Ranking nanobody variants against a CYTH domain protein

The starting design is a 121-residue nanobody (VHH) that the model cannot place with any certainty on its target, a CYTH domain-containing protein from Actinomycetota. Every structure and binding outcome here comes from structure prediction, and none has been measured experimentally.

Target sequence: MPLEIERKFLVTGDPPVDGAETRLIEQGYLPTGEGGTEVRIRRNDDQCRLTVKHGSGLVRTEVDLTMSPADFDALWPLTEGARVTKVRHKVLDGGVEIEVDVFQGGLRGLCVAEVEFADRDQAGRYTPPAWFGREVTGLPEFGNRSLARNGRPGGDR

Starting binder: QVQLVESGGALVQPGGSLRLSCAASGFTVYYYLMRWYRQAPGKEREWVAGIIGDDDMTKYEDSVKGRFTISRDDARNTVYLQMNSLKPEDTAVYYCAKENSFNRKDDADYWGQGTQVTVSS

Backbone model:
């Protein structure tokens, strides 16, 4: 399984999203028991995917499968109460790709930047641009599953 | 097959209004950044307005802000441009466009044939 090295930030400035590849993403989480397994379905037009993640910390199991729109529609009602809709911009800045997510609906007002790195040295040397705000890397309340179920984290610091 | 068909262009007097339509097929407009561009004779094509997501995810070029409104009818898979308070400098061929994915060989925008808007007395 590939390791993902990423850092995550709130966005407080004006991100340079003009001209960036931009997509609306609808995603929802299927009910699962306790035990650290997450089942997510996600749609962008006719591209529907089912993702199963298990584990936490440095090593996670992740399986990502294509699914039909019909199967997506059949499973979608099961995600009630655990959904995220967001506009994702793919911004290239300083030689890295930054995913800027502008949340919609009940999460309106939240904007998050995610940066993925090739290795730990690149991640450690990365200097956030001025339009990044607080780093929230690894905070569970800013994970998409928590946002889907619990909404925006309480209180601004 | 992606198709974009613009309509609604006409000759109008200064201060008049028009609504342009862009009927899309081969994809669902809701999931993509949809844009209007315009090209006046002898000038480069310029961006006018864009829409994605809910209604407050719209953006406008400064010279049309407050006069033009972009909107979308998802049931008809159609994007609109309501143009009010038209000026002679708004005269152009107007194009609807679907934004391409950044990292693909087919990253050129899909365009319609355009619709002519002429503002003159």

Numbering runs sequentially along each chain, with no antibody scheme. Each mutant is made from the incumbent, the best design so far, and compared with it.

Y31→N + M57→I is predicted to bind more weakly than the start. The edits remove an aromatic ring from CDR1 and put a branched side chain in place of a flexible one in CDR2. Neither design has a reliable pose, so contacts cannot explain the drop.

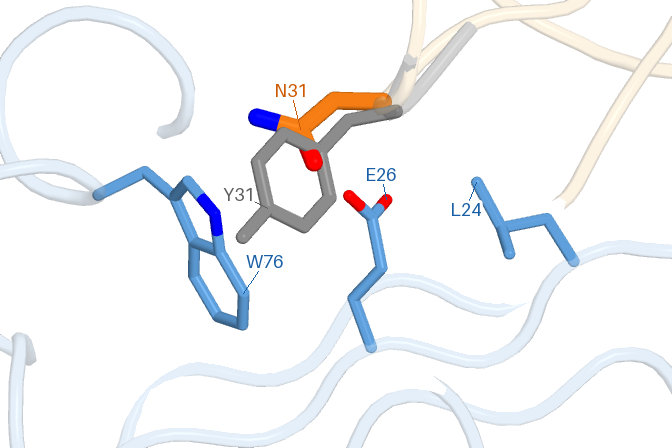
Y31→N near target L24, E26 and W76, with the old binder overlaid on the new pose, the old side chain in gray, the new one in orange and target residues in blue. Here and below, any dashes link polar atoms that lie close in one sampled model; the text goes by what most predictions agree on, which may be fewer bonds.

F27→N + R104→K scores below the start. A hydrophobic CDR1 residue turns polar, while a CDR3 residue keeps its positive charge in a slimmer form. The placement stays uncertain, and the two effects cannot be separated.

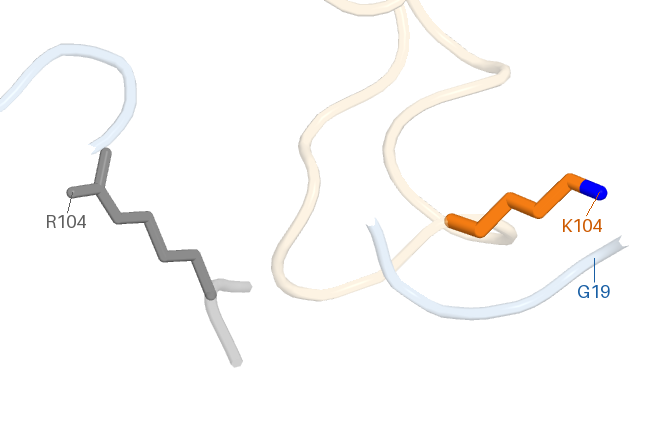
R104→K near target G19, with the old binder overlaid on the new pose.

G53→V is predicted to diminish binding. Valine adds bulk and restricts the backbone, which CDR2 may tolerate poorly, but there is no trustworthy pose to check that against.

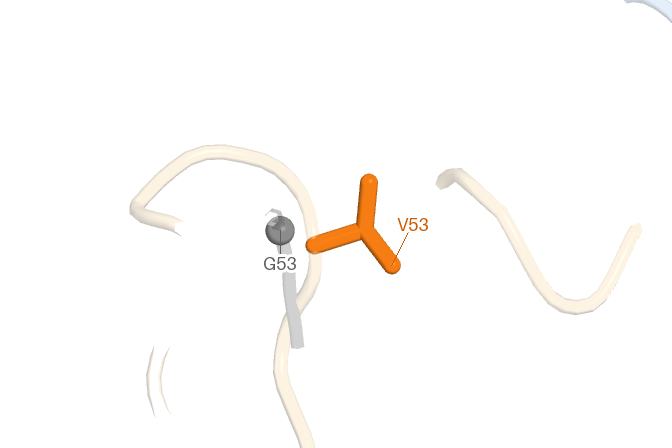
G53→V, with the old binder overlaid on the new pose and no target residue near enough to draw.

Y31→N alone is less likely to bind than the start, by the model. This edit is therefore unfavorable even without M57→I, though the unsettled pose offers no reason why. The start remains the incumbent.

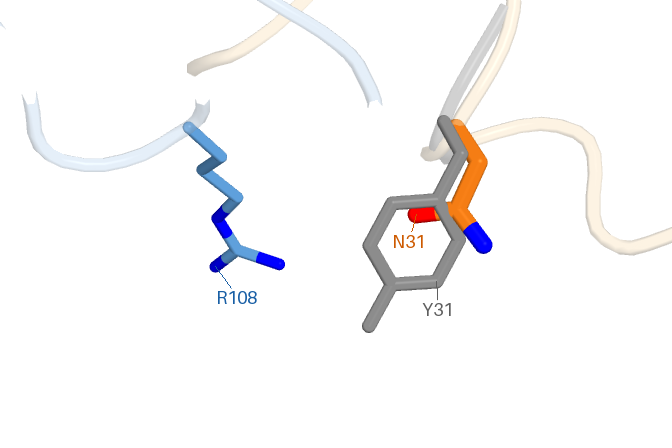
Y31→N near target R108, with the old binder overlaid on the new pose.

E99→G is predicted to bind far more tightly and becomes the incumbent. The binder now takes a defined position, yet its new CDR3 glycine only grazes target R23. The benefit probably comes from removing the glutamate, whose bulk or charge may have obstructed docking, or from letting the loop bend differently.

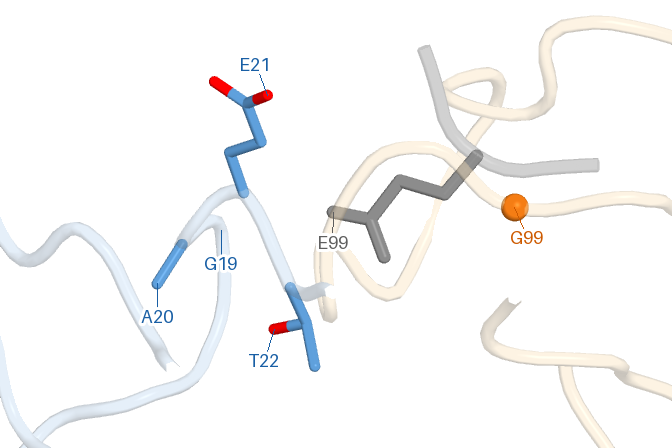
E99→G beside target G19, A20, E21 and T22.

N100→D scores far below the new incumbent. In CDR3, N100 makes a main-chain hydrogen bond with target T22 and also hydrogen bonds to R23 on the same strand. Aspartate keeps the first and turns the second into a salt bridge, which looks attractive locally. Over in CDR2, however, D55 loses its hold on target Q104 and G105, while binder D54 picks up G105 and R108. That rearrangement may cost more than the new salt bridges return.

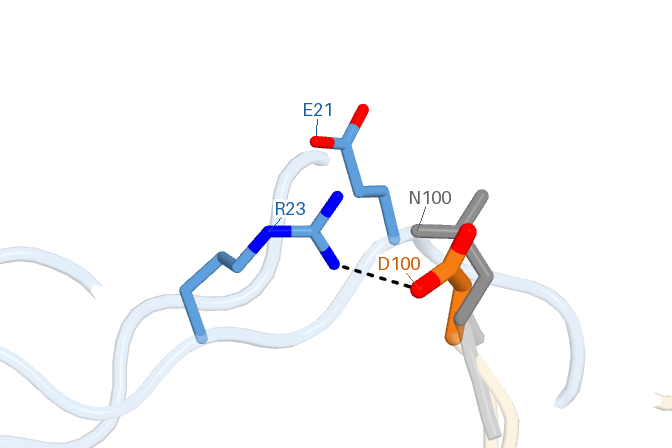
N100→D beside target E21 and R23.

D54→P + R104→K is predicted to boost binding greatly, and both edits are carried forward. In CDR2, D54 has a backbone hydrogen bond to target Q104, whereas proline rests against T85 and Q104 and may stiffen the loop. In CDR3, R104 has no consistent partner, whereas lysine lies against target G19, and neighboring binder N103 gains a hydrogen bond to that glycine's backbone. CDR1 shifts too: Y31 releases target L24 and E26, and binder Y30 takes over the bond to E26. Neither edit can be credited alone.

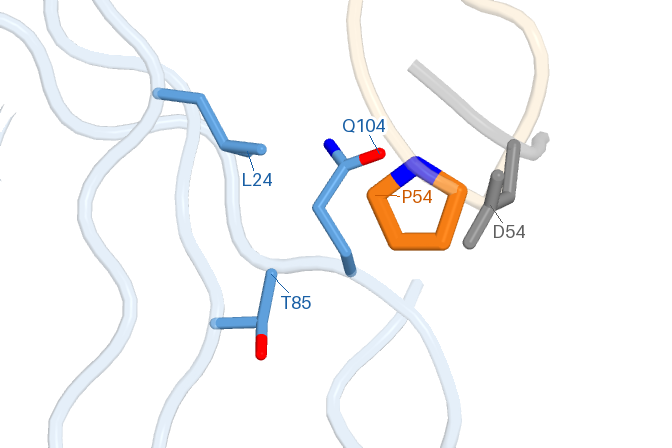
D54→P beside target L24, T85 and Q104.

With Y31→D, predicted binding is far weaker. Binder Y31 leans on target R43, and with aspartate there the model no longer settles on a pose. An acid might seem a natural partner for arginine, but the ring's broad surface probably matters more, which would also fit the earlier asparagine result.

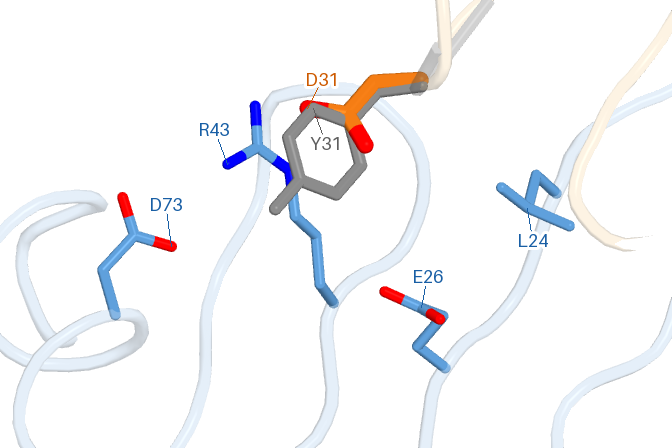
Y31→D near target L24, E26, R43 and D73, with the mutant overlaid on the incumbent's pose.

D55→E + F102→H is much less likely to bind, by the model. The longer acid still touches target Q104, G105 and R108 but lacks aspartate's salt bridge to R108. Binder F102 sits against target H89, whereas the more polar histidine only brushes E21, R23 and D45. CDR3 also loses hydrogen bonds to the backbone of target T22 and G19, so either loop could be responsible.

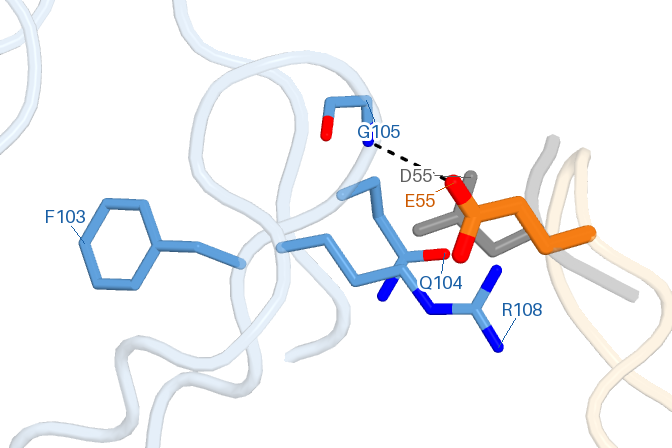
D55→E beside target F103, Q104, G105 and R108.

N103→G scores above the incumbent and is kept. Asparagine touches target D18 and bonds to the G19 backbone, while glycine hardly reaches either. The gains appear around it: binder F102 forms a main-chain hydrogen bond with target A20, the backbone of binder K104 bonds to target D18, and binder K59 settles against D18 too. Binder D55 gives up its packing with target R108. Glycine's flexibility plausibly lets CDR3 follow the target loop more closely.

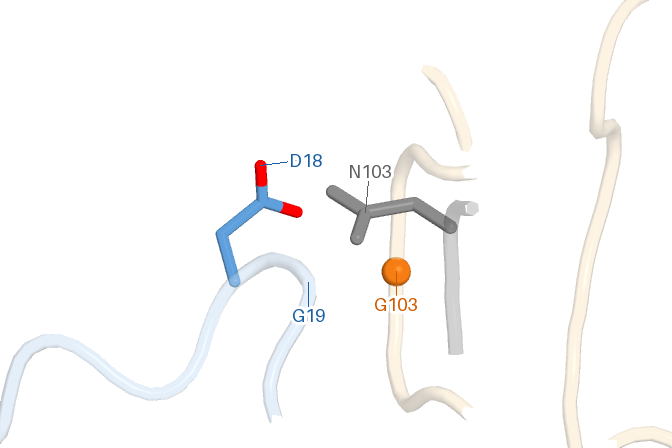
N103→G beside target D18 and G19.

I52→L + S101→M is predicted to diminish binding sharply. Leucine in CDR2 meets the same target residues as isoleucine: T22, R23, L24 and V87. In CDR3, serine lies against target G19 while methionine reaches E21 instead, and binder Y32 loses its hydrogen bond to target R43. These modest changes do not fully explain so large a drop, though a poorer fit at either site is possible.

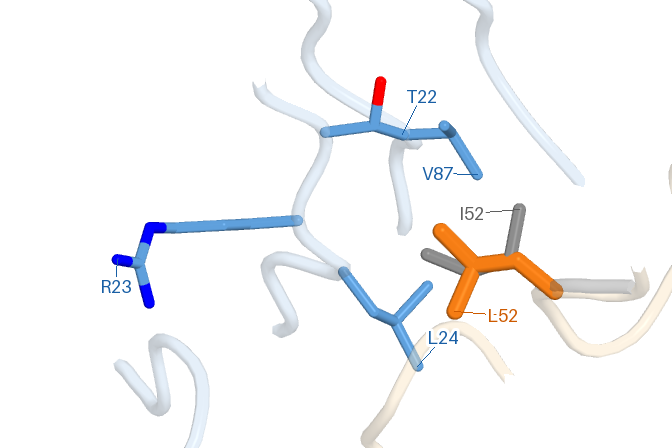
I52→L beside target T22, R23, L24 and V87.

M57→L scores about level with the incumbent, so methionine stays. Methionine spans target V87 and V102, while the shorter leucine reaches only V87. Elsewhere, binder Y31 gains a hydrogen bond to D73 in a target helix, and binder D55 again packs against target R108. This hydrophobic patch seems to accept either side chain.

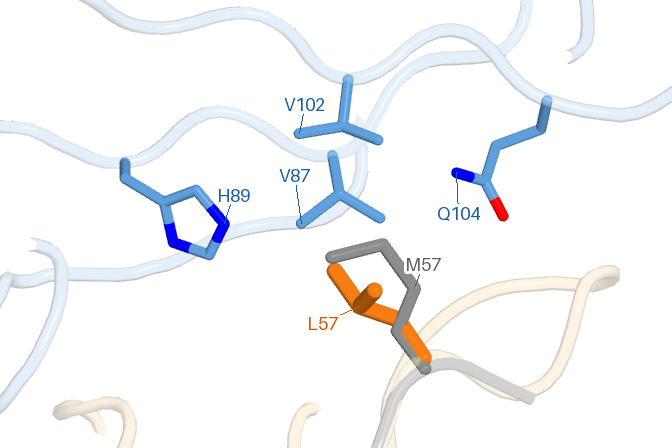
M57→L beside target V87, H89, V102 and Q104.

Y30→N + D55→S is predicted to bind far more weakly. In the incumbent, Y30 covers target L24 and E26 and hydrogen bonds to the latter, while binder D55 grips the target loop at Q104, G105 and R108. With both the ring and the charge gone, the pose becomes uncertain, and either loss could be the cause.

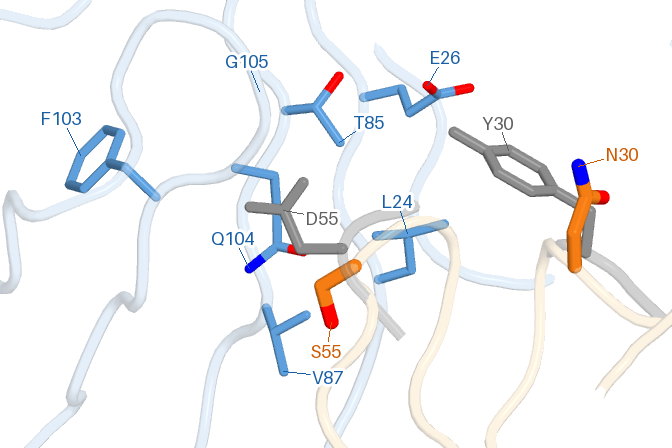
Y30→N + D55→S near target L24, E26, T85, V87, Q104 and G105, with the mutant overlaid on the incumbent's pose.

Y32→K leaves predicted binding essentially unchanged and is not kept. This CDR1 tyrosine hydrogen bonds to target R43 and D46 and lies against D45 and D46. Lysine instead forms salt bridges with both aspartates, and binder D55 adds packing with target R108. Charge pairing at this acidic loop appears to be an even trade for the tyrosine's contacts.

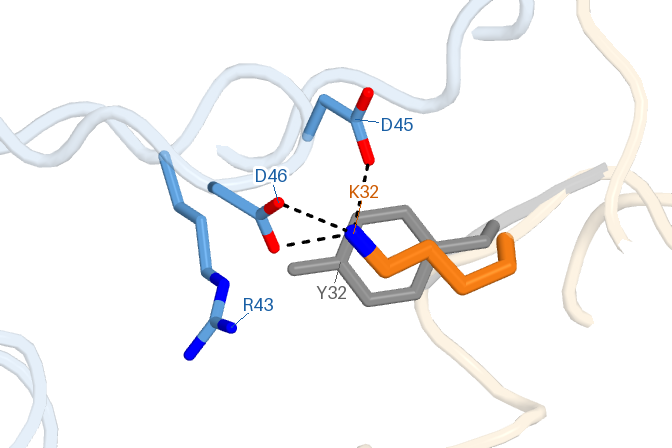
Y32→K beside target R43, D45 and D46.

Y32→H is about as likely to bind as the incumbent, by the model, and tyrosine stays. Histidine lacks the bond to target R43 but hydrogen bonds to D45 and D46 and rests on D45. Tyrosine, lysine and histidine can all donate hydrogen bonds to carboxylates, which may be why they fare alike.

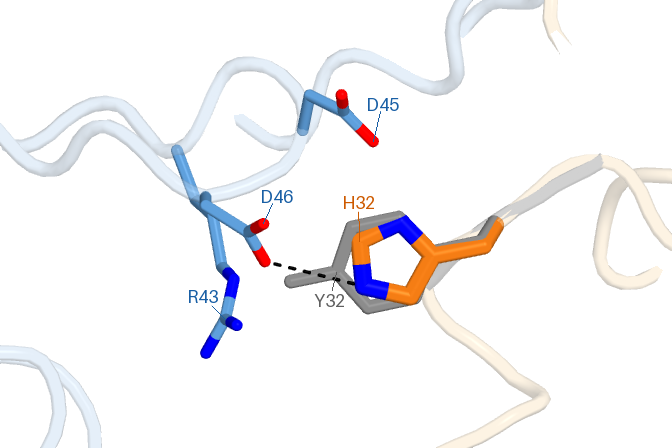
Y32→H beside target R43, D45 and D46.

Y31→L + D55→N scores far below the incumbent. Leucine still touches target R43, and asparagine keeps the contacts with Q104 and G105, but being neutral it cannot form the salt bridge to R108. Binder Y30 also stops packing against target E26, binder Y32 loses its bond to target R43, and binder S101 leaves target G19. The missing charge is a reasonable suspect, but so is the missing ring.

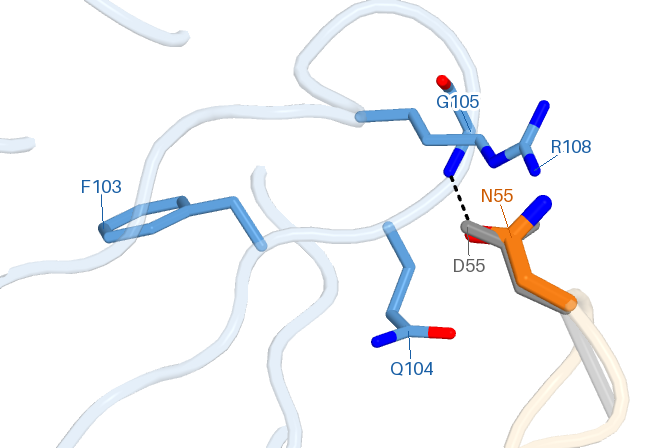
D55→N beside target F103, Q104, G105 and R108.

Y32→F + F102→A is predicted to bind more weakly. Phenylalanine at binder position 32 still lies against target D45 and D46 but has no hydroxyl for hydrogen bonding. Binder F102 nestles among target V17, T22 and H89 and makes main-chain bonds with G19 and A20, whereas alanine only skims G19, A20 and E21. Binder K59, S101 and K104 also lose contacts with target D18 or G19, and new ones between binder N100 and target D45 apparently do not compensate.

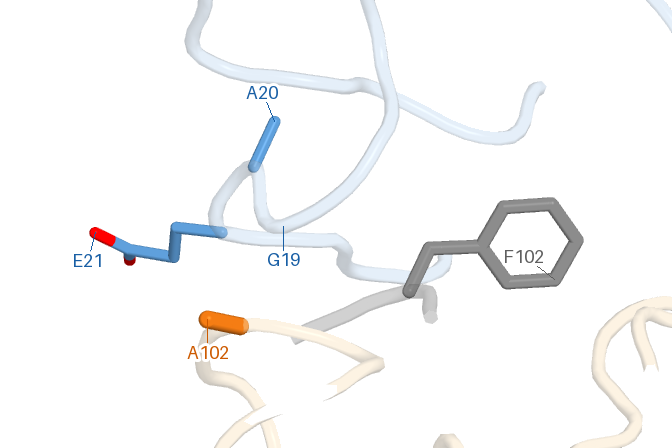
F102→A near target G19, A20 and E21, with the old binder overlaid on the new pose.

D55→T + S101→W is far less likely to bind, by the model. Threonine removes the charge that pairs with target R108, and tryptophan puts a large ring where serine fits against target G19. No dependable pose remains, so lost charge pairing and crowding are both only possible explanations.

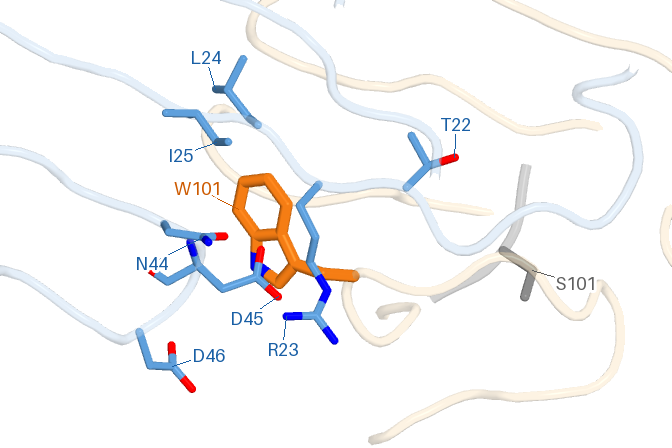
S101→W near target T22, R23, L24, I25, N44, D45 and D46, with the mutant overlaid on the incumbent's pose.

The best design of the series is D54→P + E99→G + N103→G + R104→K. It is predicted to bind far more tightly than the start, with a confidently modelled interface.

Final binder: QVQLVESGGALVQPGGSLRLSCAASGFTVYYYLMRWYRQAPGKEREWVAGIIGPDDMTKYEDSVKGRFTISRDDARNTVYLQMNSLKPEDTAVYYCAKGNSFGKKDDADYWGQGTQVTVSS

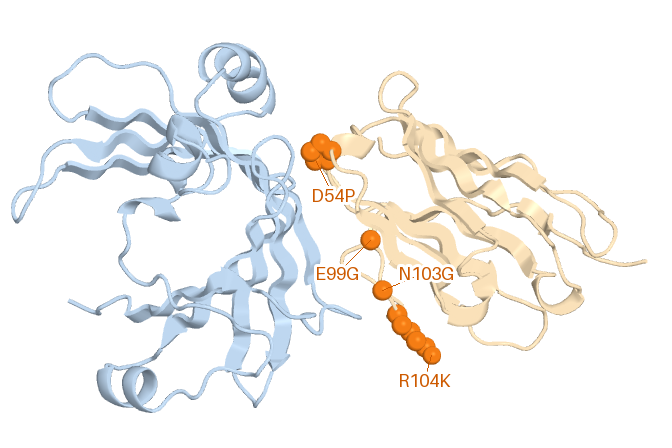
The whole final complex, with the target in pale blue, the binder in pale orange and side chains that differ from the start as orange spheres.

The predictions favor a binder whose CDR3 runs along target residues 17 to 22, making backbone hydrogen bonds through N100, F102 and K104, with the F102 ring against target V17, T22 and H89. They prefer glycine at binder positions 99 and 103, although neither makes much contact, and asparagine over aspartate at 100. Keeping 101 small and 102 a phenylalanine looks prudent, though those positions change only in paired edits.

In CDR2, the favored arrangement has I52 and either methionine or leucine at 57 on the target strands around V87, with binder K59 paired to target D18. Binder P54 is supported only together with K104. Aspartate at binder position 55 suits the target's Q104, G105 and R108 loop, and every mutant replacing it scores far lower, although each carries a second edit.

In CDR1, the predictions favor tyrosines at 30 and 31 against target L24, E26 and R43, and accept tyrosine, lysine or histidine at 32, facing target D45 and D46. The clearest things to avoid in the binder are a short polar side chain at 31, glutamate at 99 and aspartate at 100, even where a nearby target arginine makes an acid look tempting.